Antibody variants against a YlxR domain-containing protein

The antibody Fv covered an arginine-rich surface of strands, loops and helices on its target, a YlxR domain-containing protein from Actinomycetes.

Target: MQPRDPSRDVGAPAPASQEPVRTCVGCRGRASRSVLVRVVQVDGRAVVDEHRRMPGRGAWLHPDPACLAQALKRRALPRALRVSELDVAGLAVG

Starting design: VH: QVQLVQSGAEVKKPGASVKVSCKASGYTFTSYDIHWVRQAPGQGLEWIGYILPNSGSTYYNQKFKNRVTMTRDTSTSTAYMELSRLRSEDTAVYYCARLDTLDDGAIEALGIWGQGTTLTVSS VL: DIQMTQSPSSLSASVGDRVTITCKASQSDSELLSNFLNWYQQKPGKAPKLLIYAASSLQSGVPSRFSGSGSGTDFTLTISPVQAEDFATYYCQQELDSPWTFGAGTKLELK

Modelled complex:
């Protein structure tokens, strides 16, 4: 169990305090990872990890097209995934 | 002891170019973006742009897009900023800064700064 | 572009005072700006130093006498009590939209 983050969640109410909390790379709001979408890269392409089983570093987003739009506008996904280039064509959430 | 150390002061004439260096130490150079910010005498801070040290990809403030070139040498952990066609209003201190990741990696801010490089452009 | 307007441009204070510096954004396309609003301290001849990120979060090593608050387009930095080492210039900065922009600065001087 990860330590509770005292930061206030943004978006959907967080579940019980023992759930892991993550920061949305779009809006920078914090939420339980159970309400967020995990995105990973595979061979330089951004992919939604629907079942949260794909290996490697993940980035987290609210399932809200506005959060994805913010992340794309700021180019936040390559930095969060620690890759130099990232193909985001066709990436969608929400 | 994360550190950014910049090259020394420069004096240039209008129309010339300048290339400022920013040597990183104490961390993995390719893991963090390097931003450049300048400050004219007695004035505030102005963002110039940034480079992704791993790929070399760059993103410039449109104000400077036609005059600035940012590069890096990963073998020496050094970022560079070149400004061409200098004018007197380019007189400023030029800073490099590392874009730090904070909290769980989704929040970022300019947390580590170089000491600055003074550029004087005068006839 | 988002313009950041700071006020006052300068102020004088004594050690022990409470001071408040304000920063107002020209616009915000959303209520997100506070998550992208930073404060820096700069002493003469030195590089800026990050104090506050995400409007209200203290950077590591920054004393708790510094605090940030605000939402929407209006933000404040409060220093209470002011110490001798706090006489400096303070800048707000937004990183929501490119180009990143700073306020013009607020110089805090010893009265």
């Amino acid at each position: 169990m990860q330590p509770r983050d005292p930061s206030r969640d943004v978006g959907a109410p967080a579940p019980a305090s023992q759930e892991p909390v993550r920061t949305c790379v779009g809006c920078r709001g914090r939420a339980s990872r159970s309400v967020l979408v995990r995105v990973v890269q595979v061979d330089g392409r951004a992919v939604v990890d629907e079942h949260r089983r794909m290996p490697g570093r993940g980035a987290w987003l609210h399932p809200d097209p506005a959060c994805l739009a913010q992340a794309l506008k700021r180019r936040a996904l390559p930095r969060a995934l620690r890759v130099s280039e990232l193909d985001v064509a066709g990436l969608a959430v929400g | 002891q994360v550190q950014l150390v910049q090259s020394g002061a420069e004096v240039k004439k209008p129309g010339a170019s300048v290339k400022v260096s920013c040597k990183a130490s104490g961390y993995t150079f390719t893991s963090y973006d390097i931003h450049w910010v300048r400050q004219a005498p007695g004035q505030g801070l102005e963002w110039i742009g940034y480079i992704l040290p791993n790929s070399g990809s760059t993103y410039y403030n449109q104000k400077f897009k036609n005059r600035v070139t940012m590069t890096r040498d990963t073998s020496t952990s050094t970022a560079y900023m070149e400004l061409s066609r200098l004018r007197s209003e380019d007189t400023a201190v030029y800073y490099c800064a590392r874009l730090d990741t904070l909290d769980d990696g989704a929040i970022e801010a300019l947390g580590i700064w170089g000491q600055g490089t003074t550029l004087t452009v005068s006839s | 572009d988002i313009q950041m307007t700071q006020s006052p441009s300068s102020l004088s204070a004594s050690v022990g005072d409470r001071v408040t510096i304000t920063c107002k954004a020209s616009q915000s396309d959303s209520e997100l700006l506070s998550n992208f609003l930073n404060w820096y301290q700069q002493k003469p001849g030195k590089a800026p130093k990050l104090l506050i990120y995400a409007a209200s979060s203290l950077q590591s090593g920054v004393p708790s006498r510094f605090s940030g608050s605000g939402s929407g387009t209006d933000f404040t930095l409060t220093i209470s009590p002011v110490q001798a080492e706090d006489f400096a210039t303070y800048y707000c900065q937004q990183e929501l939209d490119s180009p990143w922009t700073f306020g013009a600065g607020t110089k805090l001087e010893l009265k």

Numbering runs sequentially along each chain, without an antibody numbering scheme. All structures, and the effect of every swap, were predicted by computer rather than measured. Each mutant was made from and compared with the working design, the best one up to that point.

1. Heavy-chain N54G and G105D replaced an asparagine that grazed target S84 and a glycine without steady contact. Predicted binding was stronger, and both swaps were kept. G54 still grazed S84, while D105 formed salt bridges with target R57 and R82 and lay against A80. Charge pairing probably helped, though neither swap was tested alone.

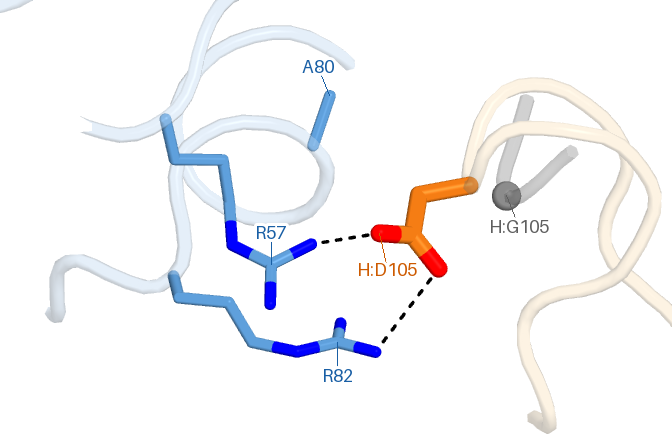
Heavy-chain G105D, old residue gray and new orange, with target R57, A80 and R82 in blue. These views use one predicted model apiece and draw its polar contacts as dashes; only those that persist from model to model count as bonds in the text.

2. Heavy-chain Y50D and light-chain F36V removed two rings: Y50 hydrogen-bonded to target R75, and F36 rested on target R28 and R74. The modelled interaction became far weaker. No reliable pose emerged, so contacts could not show which loss mattered.

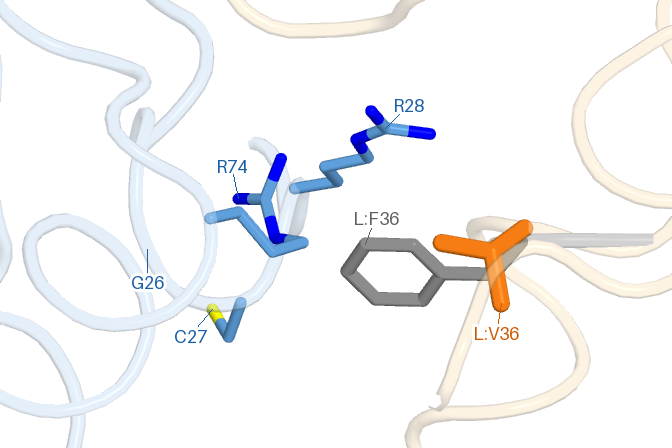
Light-chain F36V, overlaid on the earlier pose, with target G26, C27, R28 and R74.

3. Heavy-chain D33E lengthened an acid paired with target R79, while light-chain F36T replaced the ring against target R28 and R74. This was computed to be highly unfavorable. Again the antibody could not be placed with confidence, casting suspicion on the shared loss of F36.

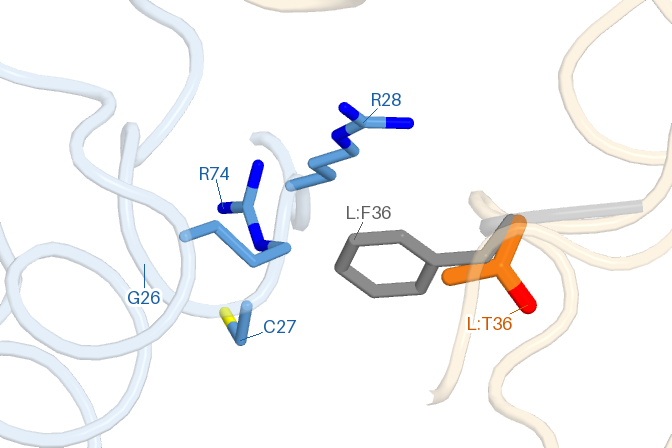
Light-chain F36T, overlaid on the earlier pose, with target G26, C27, R28 and R74.

4. Heavy-chain S55T changed a serine that brushed target E85, and light-chain N35P an asparagine hydrogen-bonded to target R28 and the C27 backbone. Predicted binding weakened. T55 packed against target S84 and E85, while P35 held R28 but lost the C27 bond. Proline cannot donate a hydrogen bond, which may have contributed.

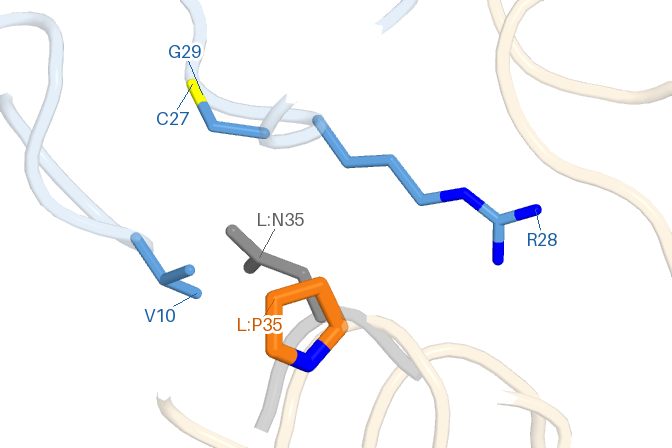
Light-chain N35P with target C27, R28 and G29.

5. Heavy-chain S31E and Y50E replaced a serine with no steady partner and the tyrosine bonded to target R75. The modelled interaction grew stronger, and this became the working design. E31 formed a salt bridge with target R82, and E50 with R75. Either or both may have helped by offsetting the surface's positive charge.

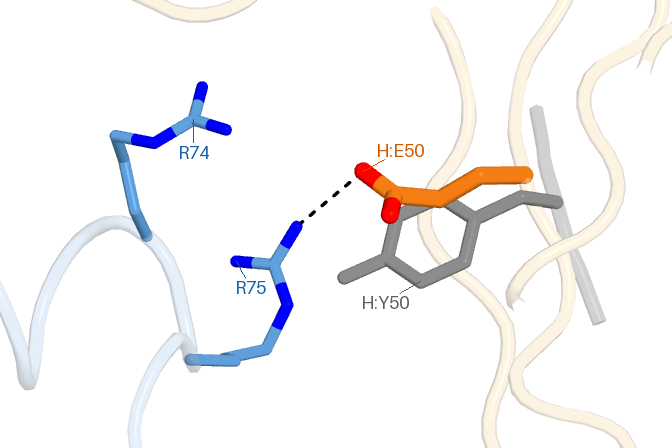
Heavy-chain Y50E with target R74 and R75.

6. Heavy-chain T101D and D104E altered CDR-H3, where T101 hydrogen-bonded to target R82 and D104 lay against target R22 and T23, bonding to the T23 backbone. The pair was computed to be unfavorable. D101 paired with R82 and E104 with target R30, but the R22 and T23 contacts vanished. Close fit apparently mattered more than added charge.

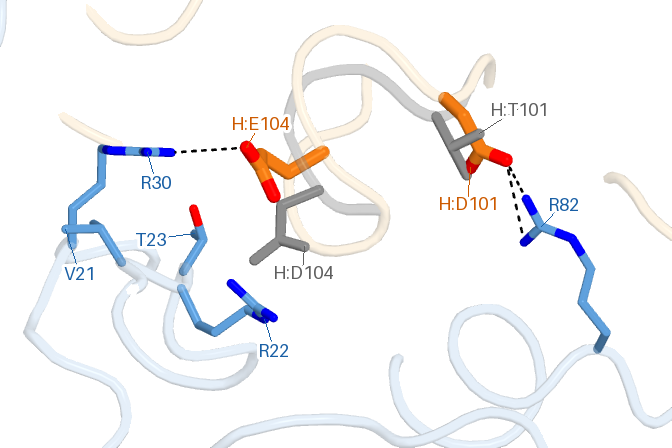
Heavy-chain D104E and T101D with target R22, T23, R30 and R82.

7. Heavy-chain I107D replaced an isoleucine packed against target T23 and R28, and light-chain N35S shortened the residue bonded to target C27 and R28. Predicted binding was weaker. S35 preserved those bonds, whereas D107 only skimmed the target, making lost nonpolar packing the likelier cause.

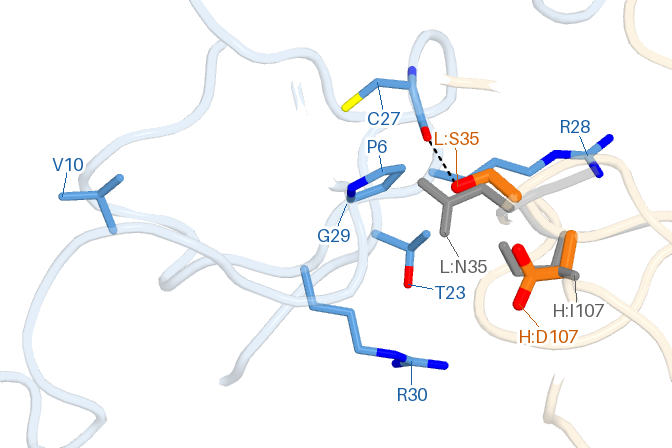
Light-chain N35S and heavy-chain I107D with target T23, C27, R28 and R30.

8. Heavy-chain T101E changed the threonine bonded to target R82, and heavy-chain E108D shortened an acid bridging target R28, R74 and R79. The modelled interaction got weaker. E101 paired with R82, and D108 kept its salt bridges but stopped packing against R79. Shorter reach, a poorly suited acid at heavy-chain 101, or both could explain this.

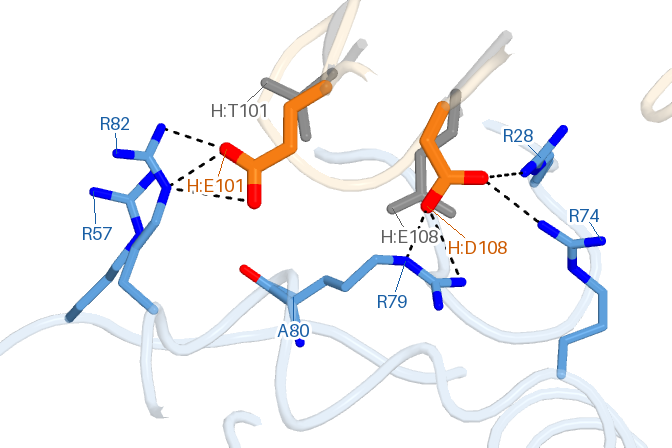
Heavy-chain E108D and T101E with target R28, R74, R79 and R82.

9. Heavy-chain L52Y enlarged a CDR-H2 leucine that had no lasting target contact. The swap was computed to be favorable and was carried forward. Y52 lay against target P78, R79 and S84 and hydrogen-bonded to the V83 backbone. A broad ring tipped with a hydroxyl seemed to reach surface that leucine could not.

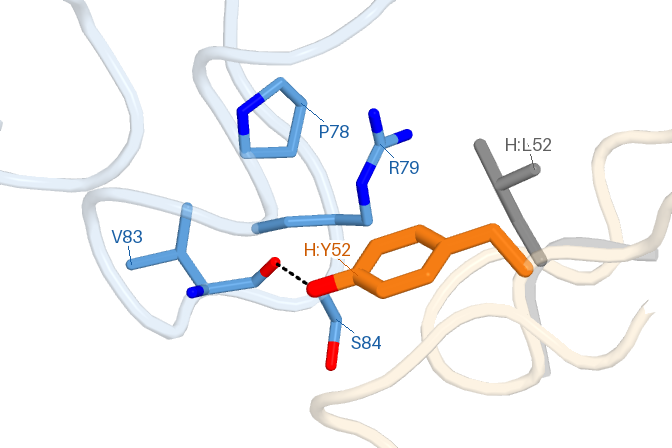
Heavy-chain L52Y with target P78, R79, V83 and S84.

10. Heavy-chain D104P replaced the aspartate that touched target R22, hydrogen-bonded to T23 and paired with R30. Predicted binding was far weaker. The pose shifted, P104 made only glancing contacts, and heavy-chain D105 lost its bridge to target R57. Besides removing charge and hydrogen bonds, proline probably distorted the loop.

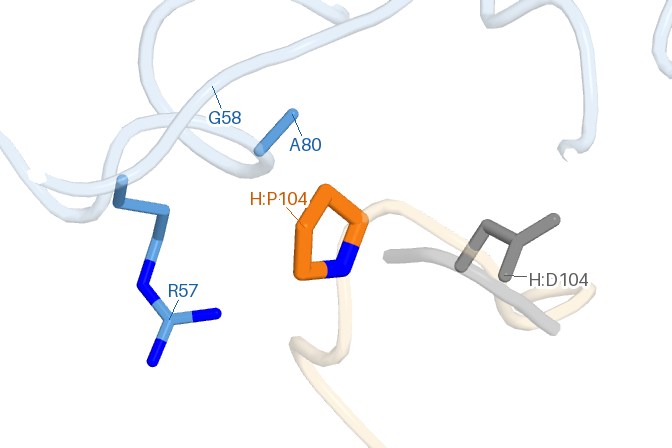
Heavy-chain D104P, with the old binder overlaid on the new pose, near target R57, G58 and A80.

11. Heavy-chain E50D shortened the acid paired with target R75, and light-chain S98G removed a side chain that grazed the same arginine. The modelled interaction weakened. Neither new residue held a steady contact, although heavy-chain S57 gained a hydrogen bond to R75. Aspartate was probably too short to maintain the salt bridge.

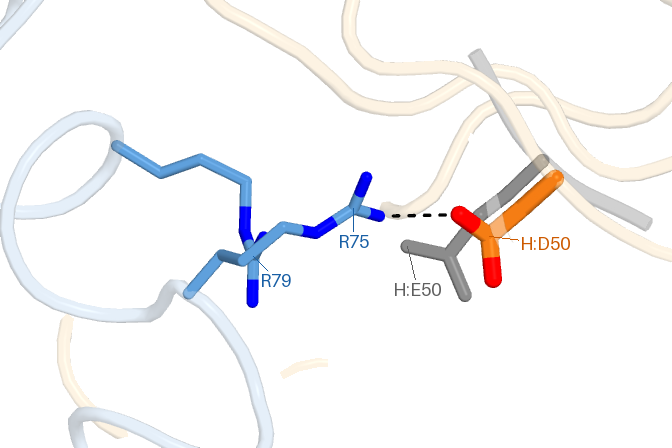
Heavy-chain E50D with target R75 and R79.

12. Heavy-chain Y52Q replaced the ring on target P78, R79 and S84, and light-chain L32K a leucine on target C27 and Q70. Together they were computed to be unfavorable. Q52 merely brushed target R75 and R79, and K32 found no steady partner. Lost packing at either site could account for this, and lysine may also suit a positive surface poorly.

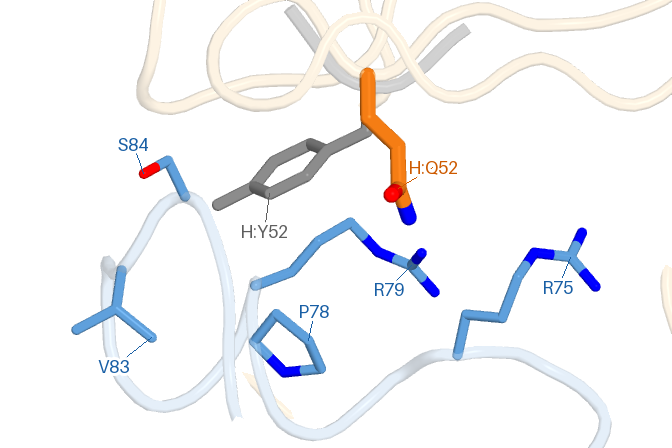
Heavy-chain Y52Q with target R75, P78, R79, V83 and S84.

13. Heavy-chain I107Q changed the isoleucine against target T23 and R28, and light-chain N35E the asparagine bonded to target C27 and R28. Weaker predicted binding followed. Both new residues still touched R28, but Q107 lost T23 and E35 lost the C27 bond. Either loss may have mattered; charged glutamate has no side-chain donor for a backbone carbonyl.

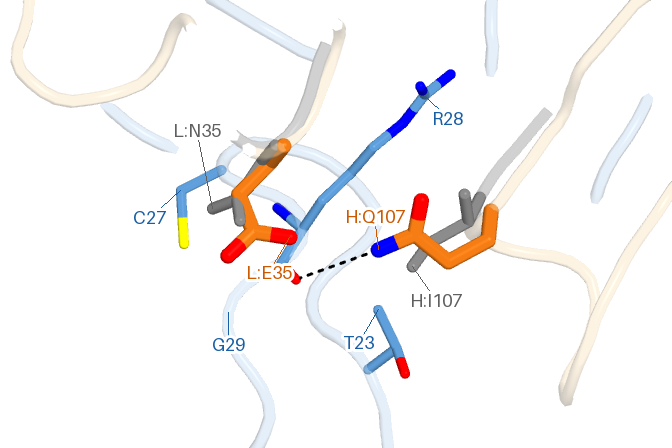
Light-chain N35E and heavy-chain I107Q with target T23, C27, R28 and G29.

14. Heavy-chain G54N restored asparagine where glycine grazed target S84, and heavy-chain A106G removed a methyl group resting on target T23 and V25. The modelled interaction was weaker. N54 packed and hydrogen-bonded with S84, while G106 lost steady contact. Glycine may have left a gap and loosened CDR-H3, though the swaps were not separated.

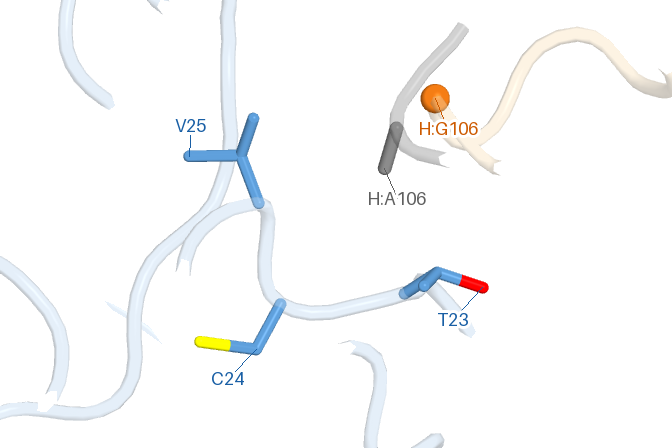
Heavy-chain A106G with target T23, C24 and V25.

15. Heavy-chain Y52A removed the ring on target P78, R79 and S84, while light-chain F36Y added a hydroxyl to the ring on target C27, R28 and R74. Predicted binding became weaker. Y36 gained hydrogen bonds to target Q70 and the G26 backbone, but A52 held no steady contact. That loss plausibly dominated, leaving the merit of Y36 unresolved.

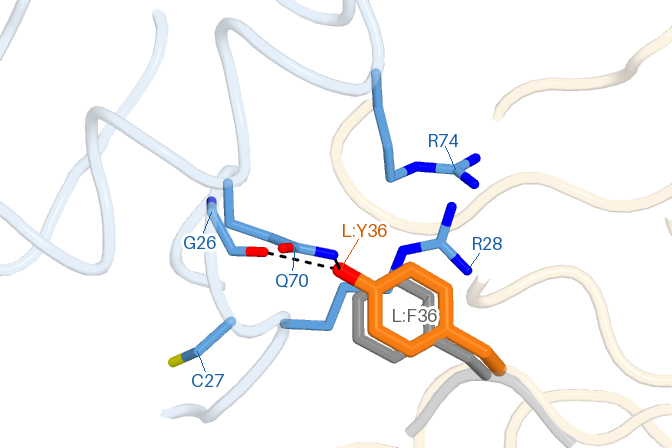
Light-chain F36Y with target G26, C27, R28, Q70 and R74.

16. Heavy-chain Y52R exchanged the same tyrosine, which also bonded to the target V83 backbone. It was computed to be unfavorable. R52 still packed against target P78 and S84 and bonded to the R75 backbone instead, but sat close to target R79. Repulsion between like charges likely added to the cost of losing the ring.

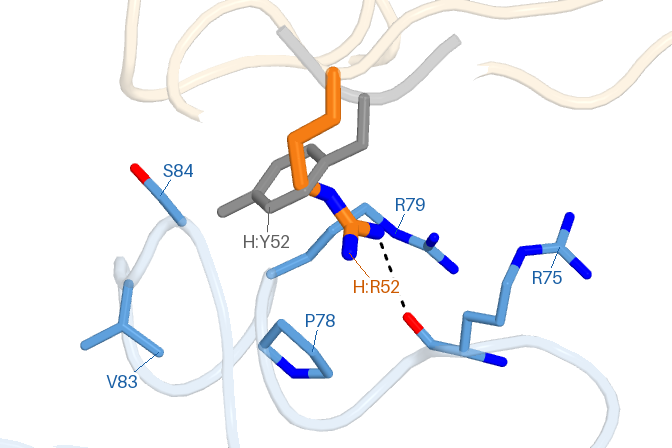
Heavy-chain Y52R with target R75, P78, R79, V83 and S84.

17. Light-chain F36D put an acid in place of the ring on target C27, R28 and R74. The modelled interaction got much weaker, with no trustworthy pose. This lone swap, alongside the valine and threonine mutants, suggested that the site needed aromatic packing despite its nearby arginines.

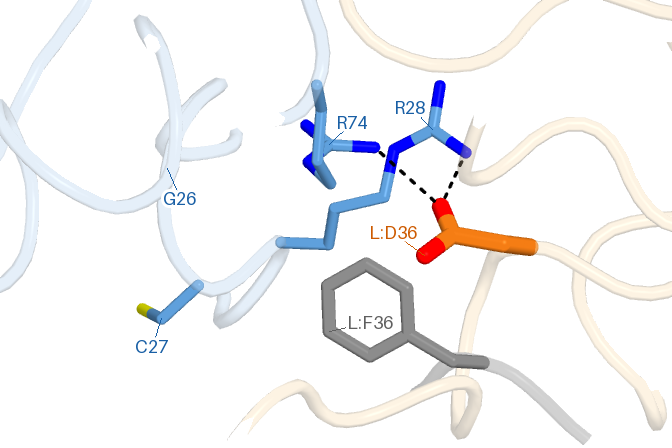
Light-chain F36D with target G26, C27, R28 and R74.

18. Heavy-chain G54S added a small side chain where glycine grazed target S84. Predicted binding was essentially unchanged, and glycine stayed. S54 packed against S84, while heavy-chain T101 and D105 lost their bonds to target R82. These changes may have cancelled out or mattered little.

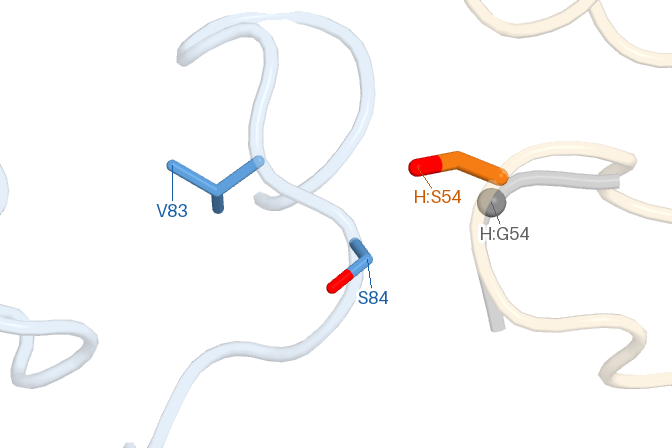
Heavy-chain G54S with target V83 and S84.

The best design overall was mutant 9, carrying heavy-chain S31E, Y50E, L52Y, N54G and G105D with an unchanged light chain. Its interface was confidently modelled, and its predicted binding was far stronger than that of the start.

Final design: VH: QVQLVQSGAEVKKPGASVKVSCKASGYTFTEYDIHWVRQAPGQGLEWIGEIYPGSGSTYYNQKFKNRVTMTRDTSTSTAYMELSRLRSEDTAVYYCARLDTLDDDAIEALGIWGQGTTLTVSS VL: DIQMTQSPSSLSASVGDRVTITCKASQSDSELLSNFLNWYQQKPGKAPKLLIYAASSLQSGVPSRFSGSGSGTDFTLTISPVQAEDFATYYCQQELDSPWTFGAGTKLELK

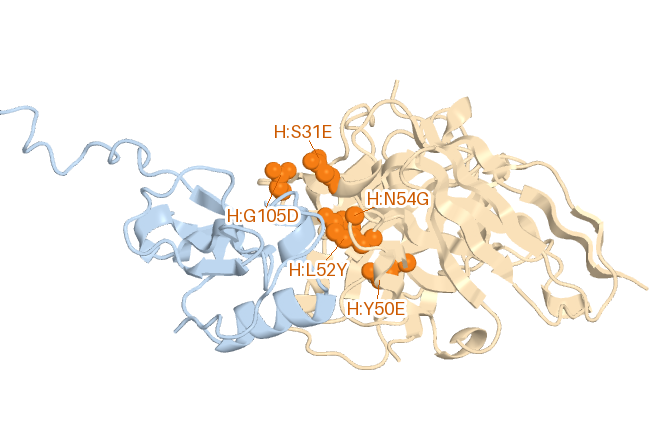
The final complex, target pale blue and binder pale orange, with side chains that differ from the start as orange spheres.

The predictions favored acids of the right length facing the target's arginines: heavy-chain E31 at target R82, E50 at R75, D104 at R30, D105 at R57 and R82, and E108 among R28, R74 and R79. They also favored rings at heavy-chain 52 and light-chain 36, nonpolar heavy-chain A106 and I107 against target T23, and a hydrogen-bond donor at light-chain 35. Glycine and serine served about equally at heavy-chain 54. Single swaps supported heavy-chain Y52 and D104 and light-chain F36 most directly, while the other preferences rested on paired swaps. The predictions argued against removing those two rings, shortening well-placed glutamates, putting proline at hydrogen-bonding positions, bringing positive charge near the arginines, or trading close packing for one more acid.